Q: What chemical problem does this site pose for a binder?

A: The target, a RelE/ParE family toxin of a type II toxin-antitoxin system from Aurantimonas, presents a mostly helical surface where hydrophobic side chains lie among charged ones. A binder has to cover the former without stranding the latter. All structures and outcomes here are computed by a model and remain untested by experiment.

Q: The target sequence is MPLDVRFDPHAERDLDAIGEFIAKDSPANAVRFLDRVEGFCQKLAEFPEKGRARPDIAPGIRSYSFELRVQVAYRVEDDHLVILRILYAGQRYEDTPD

The starting design, a 73-residue minibinder, is QSIFEFLSKFQQAQQFAKEFLKARAKKEGMSEEEFNKLLDKLMDMVAEEFAKNPNMSKEEMEKAAKELVKKVN

How do they meet?

A: The binder's first helix lays Ile3, Phe4, Phe6, Leu7 and Phe10 across the target's Phe7, Leu15, Val31, Leu34 and nearby acids, while its Gln11 hydrogen-bonds to the target's Asp35 and Glu38. Its second helix meets the target's Pro27, Ala28 and Arg32. Replacements always refer to the binder, and each mutant is compared with the current lead, initially this design.

Q: Does Ala47→Asp make it bind more tightly or more loosely?

A: Far more loosely, the model predicts. Ala47, in the second helix, rests against the target's Arg32. Aspartate might seem a natural partner for arginine, but no reliable complex emerges. The spot may be too cramped for a larger, charged group.

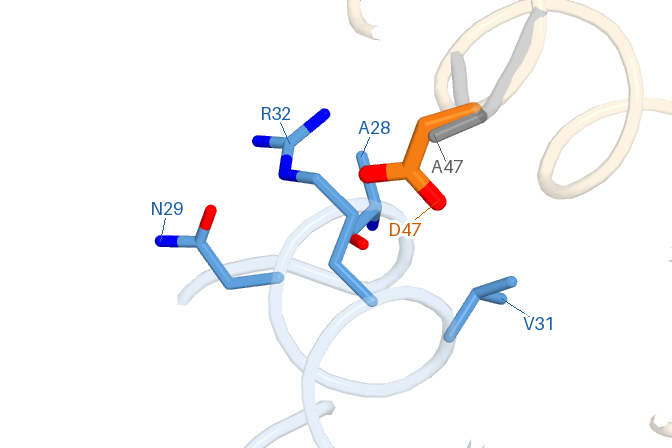
Ala47→Asp overlaid on the earlier pose near the target's Ala28, Val31 and Arg32, with the old side chain gray, the new one orange and target residues blue. Each close-up shows one of several predicted models, with close polar atoms joined by dashes; the text goes by what most predictions agree on, which may be fewer bonds.

Q: Would you expect Gln11→Phe/Ala47→Asp to loosen the hold?

A: Yes, the predicted hold loosens greatly, and the binder's placement becomes uncertain. Phenylalanine cannot reproduce Gln11's hydrogen bonds to the target's Asp35 and Glu38, but Asp47 is damaging enough alone that this mutant says little about the ring.

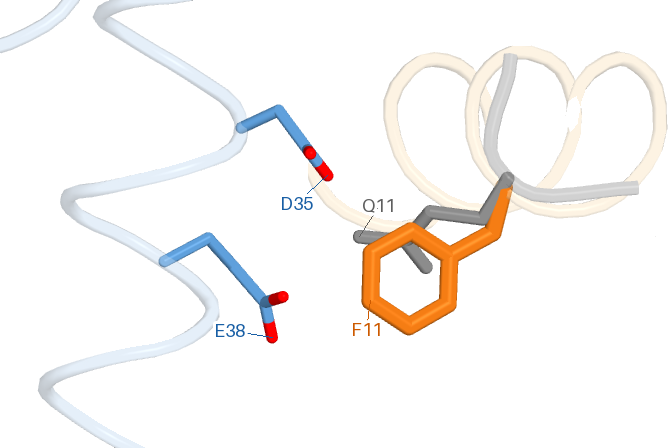
Gln11→Phe overlaid on the earlier pose beside the target's Asp35 and Glu38.

Q: Does Leu7→Lys favour or disfavour binding?

A: It strongly disfavours predicted binding. Leu7 sits centrally on the contact face, against the target's Leu34, Asp35 and Glu38. Despite those acids, lysine yields no dependable arrangement, suggesting that leucine's fit matters more here than an opposite charge.

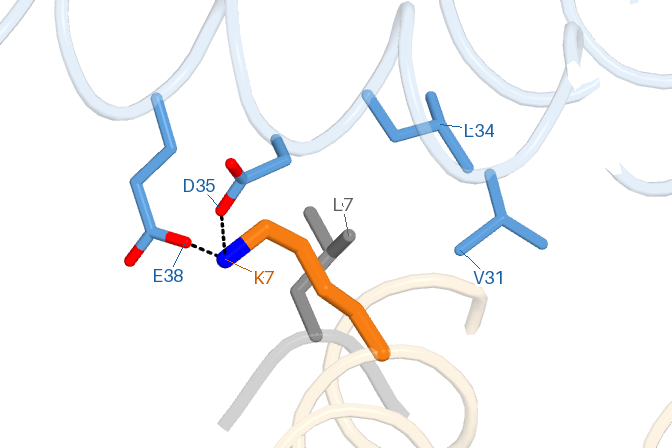
Leu7→Lys among the target's Val31, Leu34, Asp35 and Glu38.

Q: How does Ile3→Met compare with the current lead?

A: It falls far short in modelled affinity. Ile3, near the start of the first helix, nestles against the target's Glu12, Leu15 and Leu34. Methionine is also hydrophobic, yet the model cannot settle on a complex. A flexible, unbranched chain may fill this space poorly.

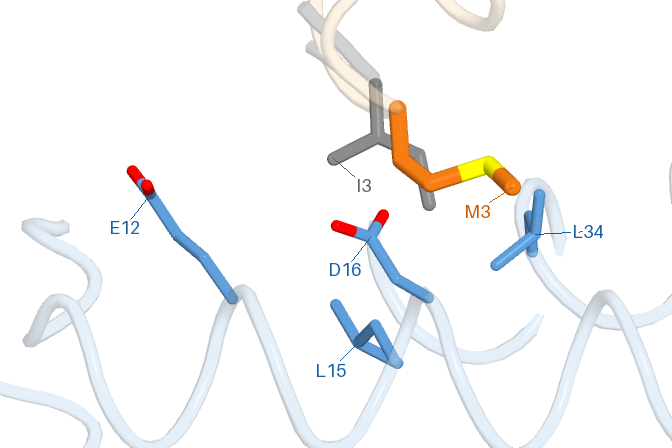
Ile3→Met near the target's Glu12, Leu15 and Leu34.

Q: Describe the change in predicted affinity with Phe10→Thr.

A: It falls steeply. Phe10's ring covers the target's Val31 and Asp35, and with threonine no convincing fit appears. The small, polar side chain probably leaves that surface uncovered.

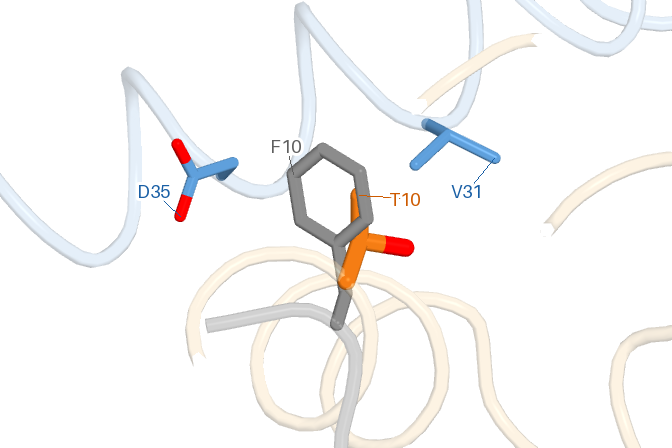
Phe10→Thr overlaid on the earlier pose by the target's Val31 and Asp35.

Q: Is Leu7→Phe/Glu48→Gln tighter or looser?

A: Much looser in the prediction, with no trustworthy geometry. A ring could crowd leucine's place against the target's Leu34, while glutamine removes a charge from the second helix where it touches the target's Ala28. Their effects cannot be separated.

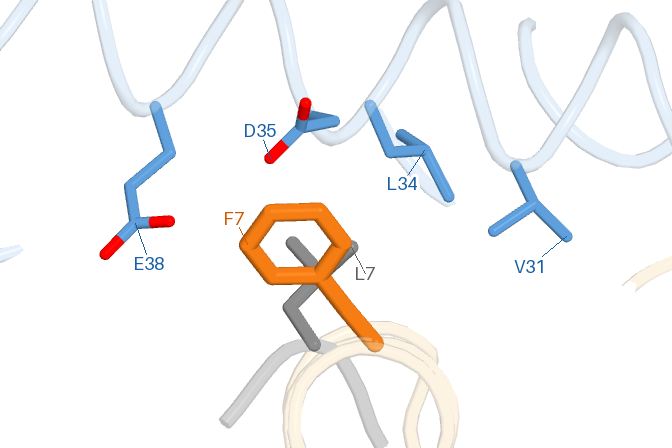
Leu7→Phe beside the target's Val31, Leu34, Asp35 and Glu38.

Q: Would Gln11→Phe alone loosen the hold?

A: Yes, the computed hold weakens sharply, and the docking is unresolved even with Ala47 intact. Setting a nonpolar ring against the target's Asp35 and Glu38 likely deprives both acids of a hydrogen-bond donor.

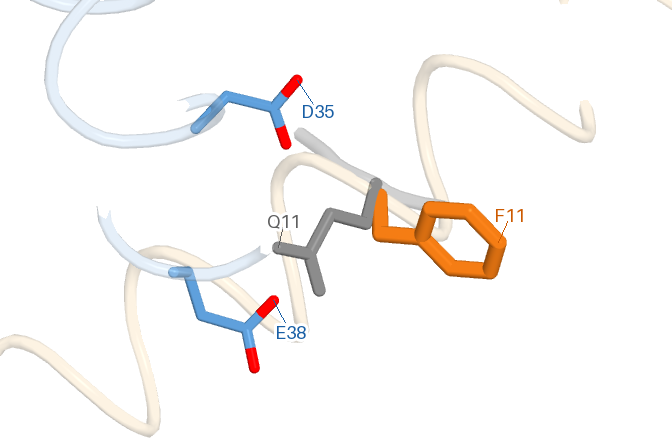
Gln11→Phe facing the target's Asp35 and Glu38.

Q: Comment on whether Phe6→Tyr/Glu48→Val favours binding.

A: It heavily disfavours binding in the model, which finds no clear placement. Tyrosine adds a hydroxyl to a ring lying on the target's hydrophobic Val31. Valine, replacing the glutamate by the target's Ala28, is a poorer helix former. Either could be responsible.

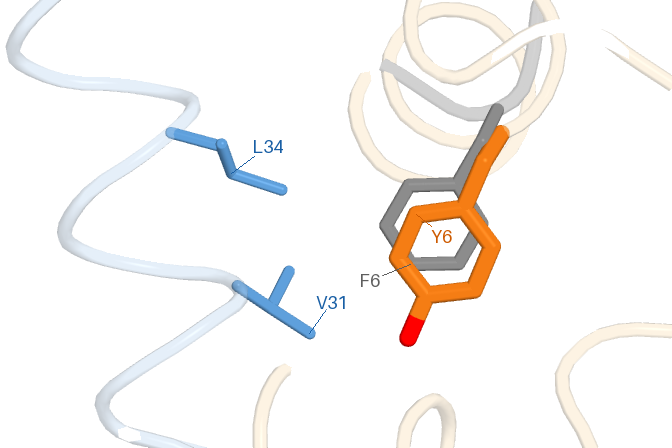
Phe6→Tyr near the target's Val31 and Leu34.

Q: Where does Ile3→Thr/Asp44→Glu stand against the current lead?

A: Far below it in predicted affinity, without a credible complex. Threonine offers the target's Leu15 and Leu34 less hydrophobic surface. Glutamate keeps Asp44's charge, but its extra length could disturb the salt bridge to the target's Arg32. This mutant alone cannot apportion the loss.

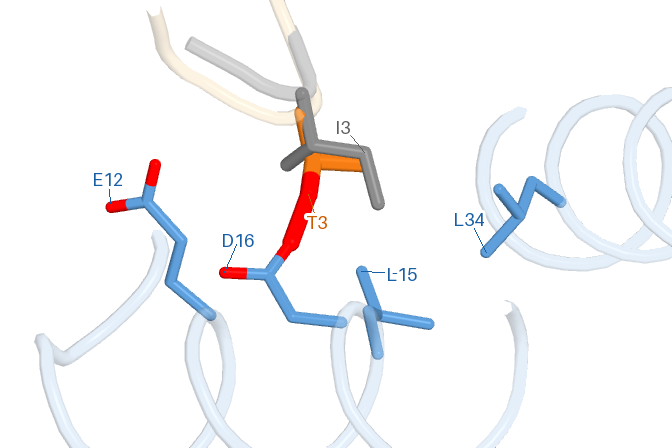
Ile3→Thr by the target's Glu12, Leu15, Asp16 and Leu34.

Q: What happens to predicted affinity with Ile3→Val/Phe10→Gln?

A: It drops a long way, and the binding mode is undefined. Valine shortens the side chain against the target's Leu15 and Leu34, and glutamine takes the ring off its Val31. Both plausibly erode hydrophobic contact, though neither is isolated.

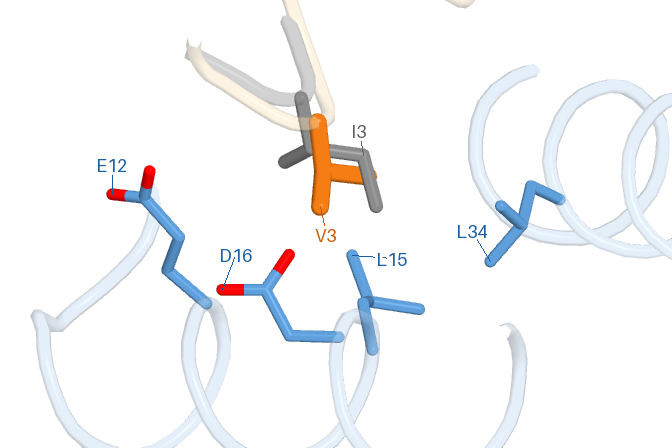
Ile3→Val overlaid on the earlier pose near the target's Glu12, Leu15 and Leu34.

Q: Does Phe4→Ser bind more tightly or more loosely?

A: More loosely, by prediction, though less drastically than the preceding mutants. Phe4 spreads over the target's Glu12, Leu15 and Phe7, the last on a strand. Serine only grazes Phe7, so lost packing is the likely cost.

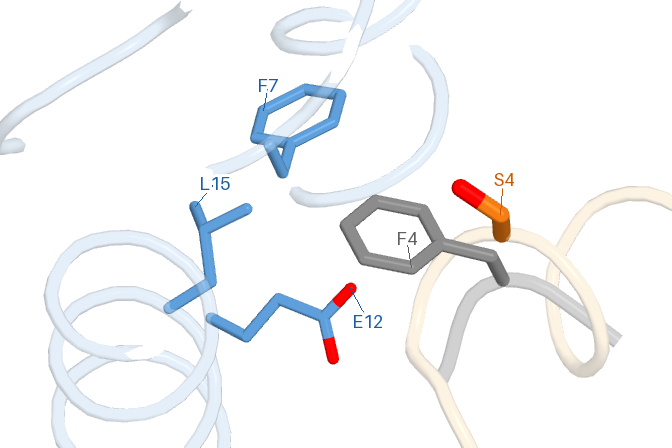
Phe4→Ser opposite the target's Phe7, Glu12 and Leu15.

Q: Should Leu7→Met loosen the hold?

A: Yes, the modelled hold is far weaker, and no firm arrangement replaces leucine's contacts with the target's Leu34, Asp35 and Glu38. Since methionine is similar in size and also nonpolar, the position seems to depend on leucine's branched shape.

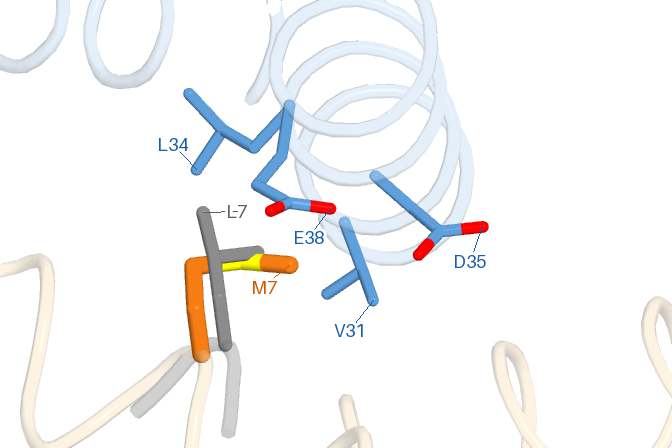
Leu7→Met among the target's Val31, Leu34, Asp35 and Glu38.

Q: Does Ile3→Thr by itself favour or disfavour binding?

A: It disfavours predicted binding. Threonine gains a hydrogen bond to the target's Asp16 but gives up the packing on Glu12, Leu15 and Leu34, apparently a poor trade. The loss is milder than with Ile3→Thr/Asp44→Glu, implying that Glu44 adds harm in that pair.

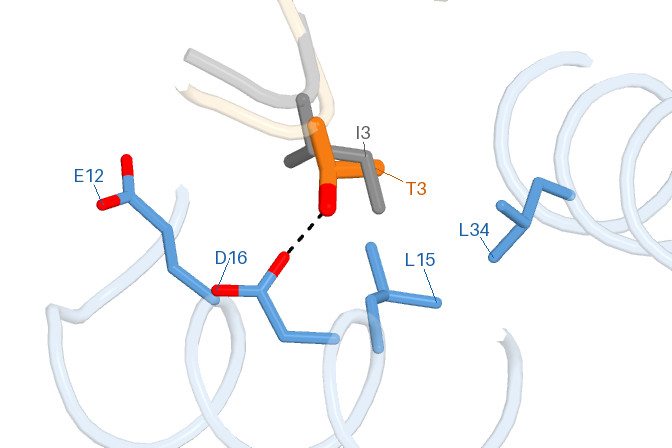
Ile3→Thr with the target's Glu12, Leu15, Asp16 and Leu34.

Q: How does Gln11→Arg compare with the current lead?

A: It outperforms it in predicted affinity and becomes the new lead. Where glutamine offers neutral hydrogen bonds, arginine forms salt bridges with the target's Asp35 and Glu38, hydrogen-bonds to the backbone of Asp35 and lies against Glu38. Its reach and positive charge appear well matched to this acidic pair.

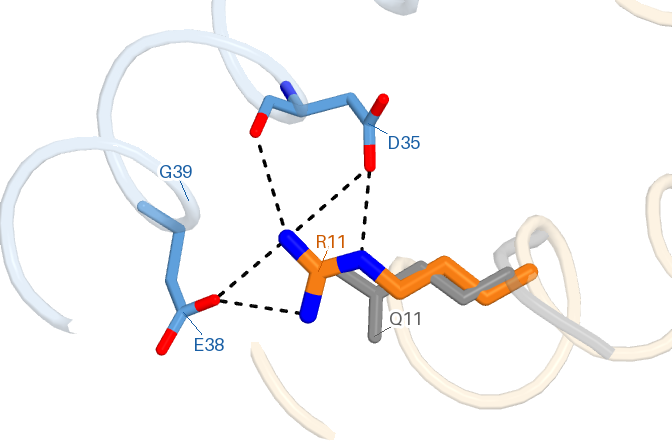
Gln11→Arg beside the target's Asp35, Glu38 and Gly39.

Q: Describe the effect of Gln12→Met on predicted affinity.

A: It holds about steady. Although next to Arg11 in the binder's first helix, neither glutamine nor methionine makes lasting contact with the target. The lead keeps Gln12.

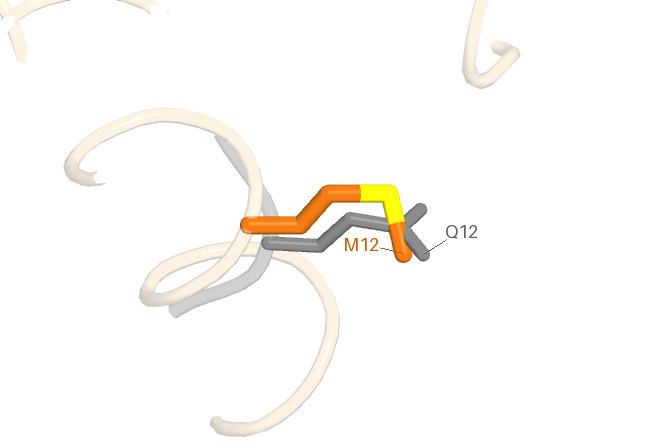
Gln12→Met, with no target residue close enough to draw.

Q: Is binding tighter or looser with Phe10→Glu?

A: Far looser, as computed, and the complex is no longer well defined. Glutamate removes the ring from the target's Val31 and would bring a negative charge near its Asp35. As with threonine, lost hydrophobic cover is a likely cause, perhaps compounded by repulsion.

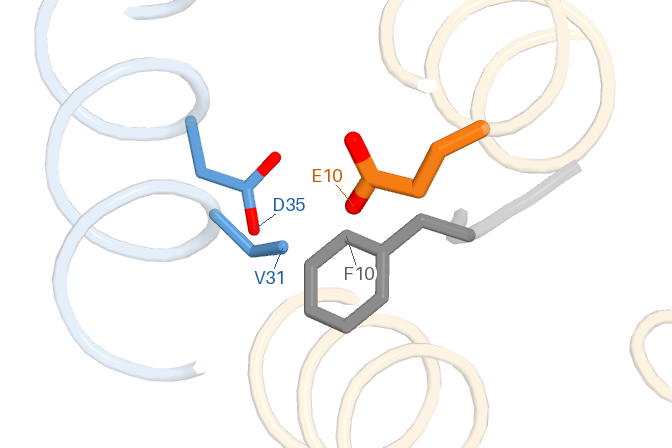
Phe10→Glu near the target's Val31 and Asp35.

Q: Would you expect Ala13→Leu/Met30→Leu to loosen the hold?

A: No, the predicted hold tightens, and both replacements join Arg11 in the lead. Neither position 13, in the binder's first helix, nor position 30, in a loop, steadily touches the target before or after. Elsewhere, the binder's Phe50 gains contact with the target's Val31. The helices may settle differently, but that is an inference, and neither leucine can be credited alone.

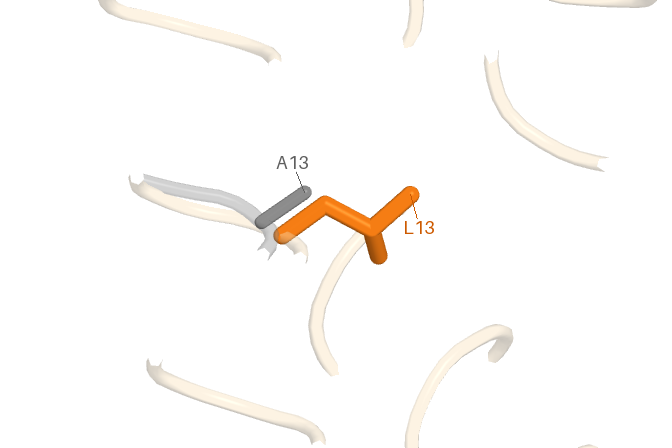
Ala13→Leu, with no target residue within drawing range.

Q: Does Arg11→Asn/Gln14→His favour or disfavour binding?

A: It greatly disfavours modelled binding. Short, neutral asparagine merely brushes the target's Asp35, losing arginine's salt bridges and backbone hydrogen bond. One helical turn along, histidine loses Gln14's faint contact with Asp35. Removing arginine looks the larger cost, though the two are not separated.

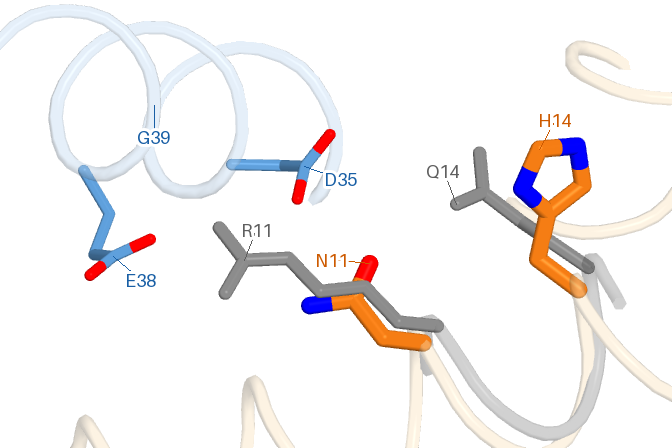
Arg11→Asn/Gln14→His near the target's Asp35, Glu38 and Gly39.

Q: How does Gln12→Met compare now that the lead carries both new leucines?

A: It matches the lead closely in predicted affinity. Position 12 again makes no persistent contact with either side chain, and the replacement is not kept.

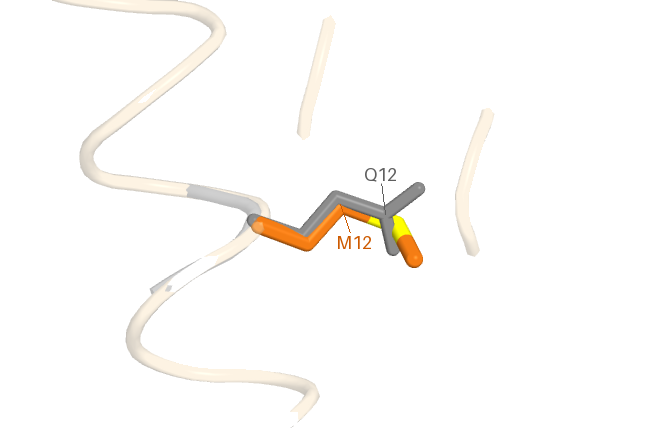
Gln12→Met, with no target residue near enough to show.

Q: Which design is best overall?

A: The one carrying Gln11→Arg/Ala13→Leu/Met30→Leu. It is predicted to bind far better than the start, with a confidently modelled interface.

Its sequence is QSIFEFLSKFRQLQQFAKEFLKARAKKEGLSEEEFNKLLDKLMDMVAEEFAKNPNMSKEEMEKAAKELVKKVN

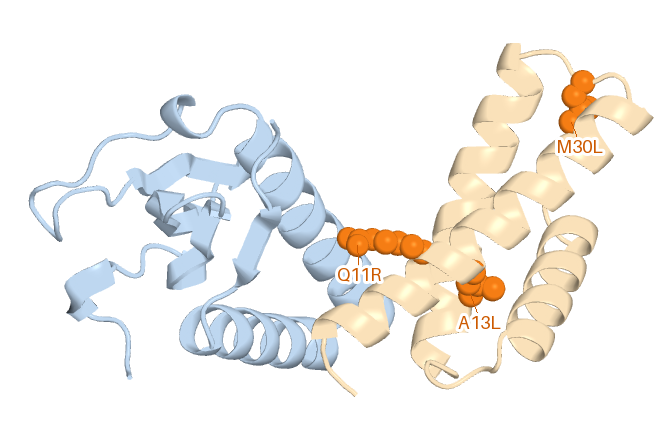
The final complex, with the target pale blue, the binder pale orange and the side chains that differ from the start as orange spheres.

Q: What does this target want from a binder?

A: The predictions favour a closely fitted hydrophobic face on the first helix: branched Ile3 and Leu7 against the target's Leu34 and its neighbours, Phe4 over its Phe7 and Leu15, and Phe6 and Phe10 on its Val31. Position 11 does best with a long, positive side chain that engages the target's Asp35 and Glu38.

On the second helix, they favour keeping Asp44 and the small Ala47 at the target's Arg32, with Glu48, Phe50 and Ala51 completing the contact. Away from the interface, leucines at 13 and 30 help as a pair, and position 12 accepts glutamine or methionine.

They argue against small or polar residues on the hydrophobic face, methionine at 3 or 7, and phenylalanine at 11. A nearby opposite charge is not enough to justify a replacement either: Lys7 and Asp47 both fare badly in the model, whereas arginine helps at a position already hydrogen-bonded to the target's acids.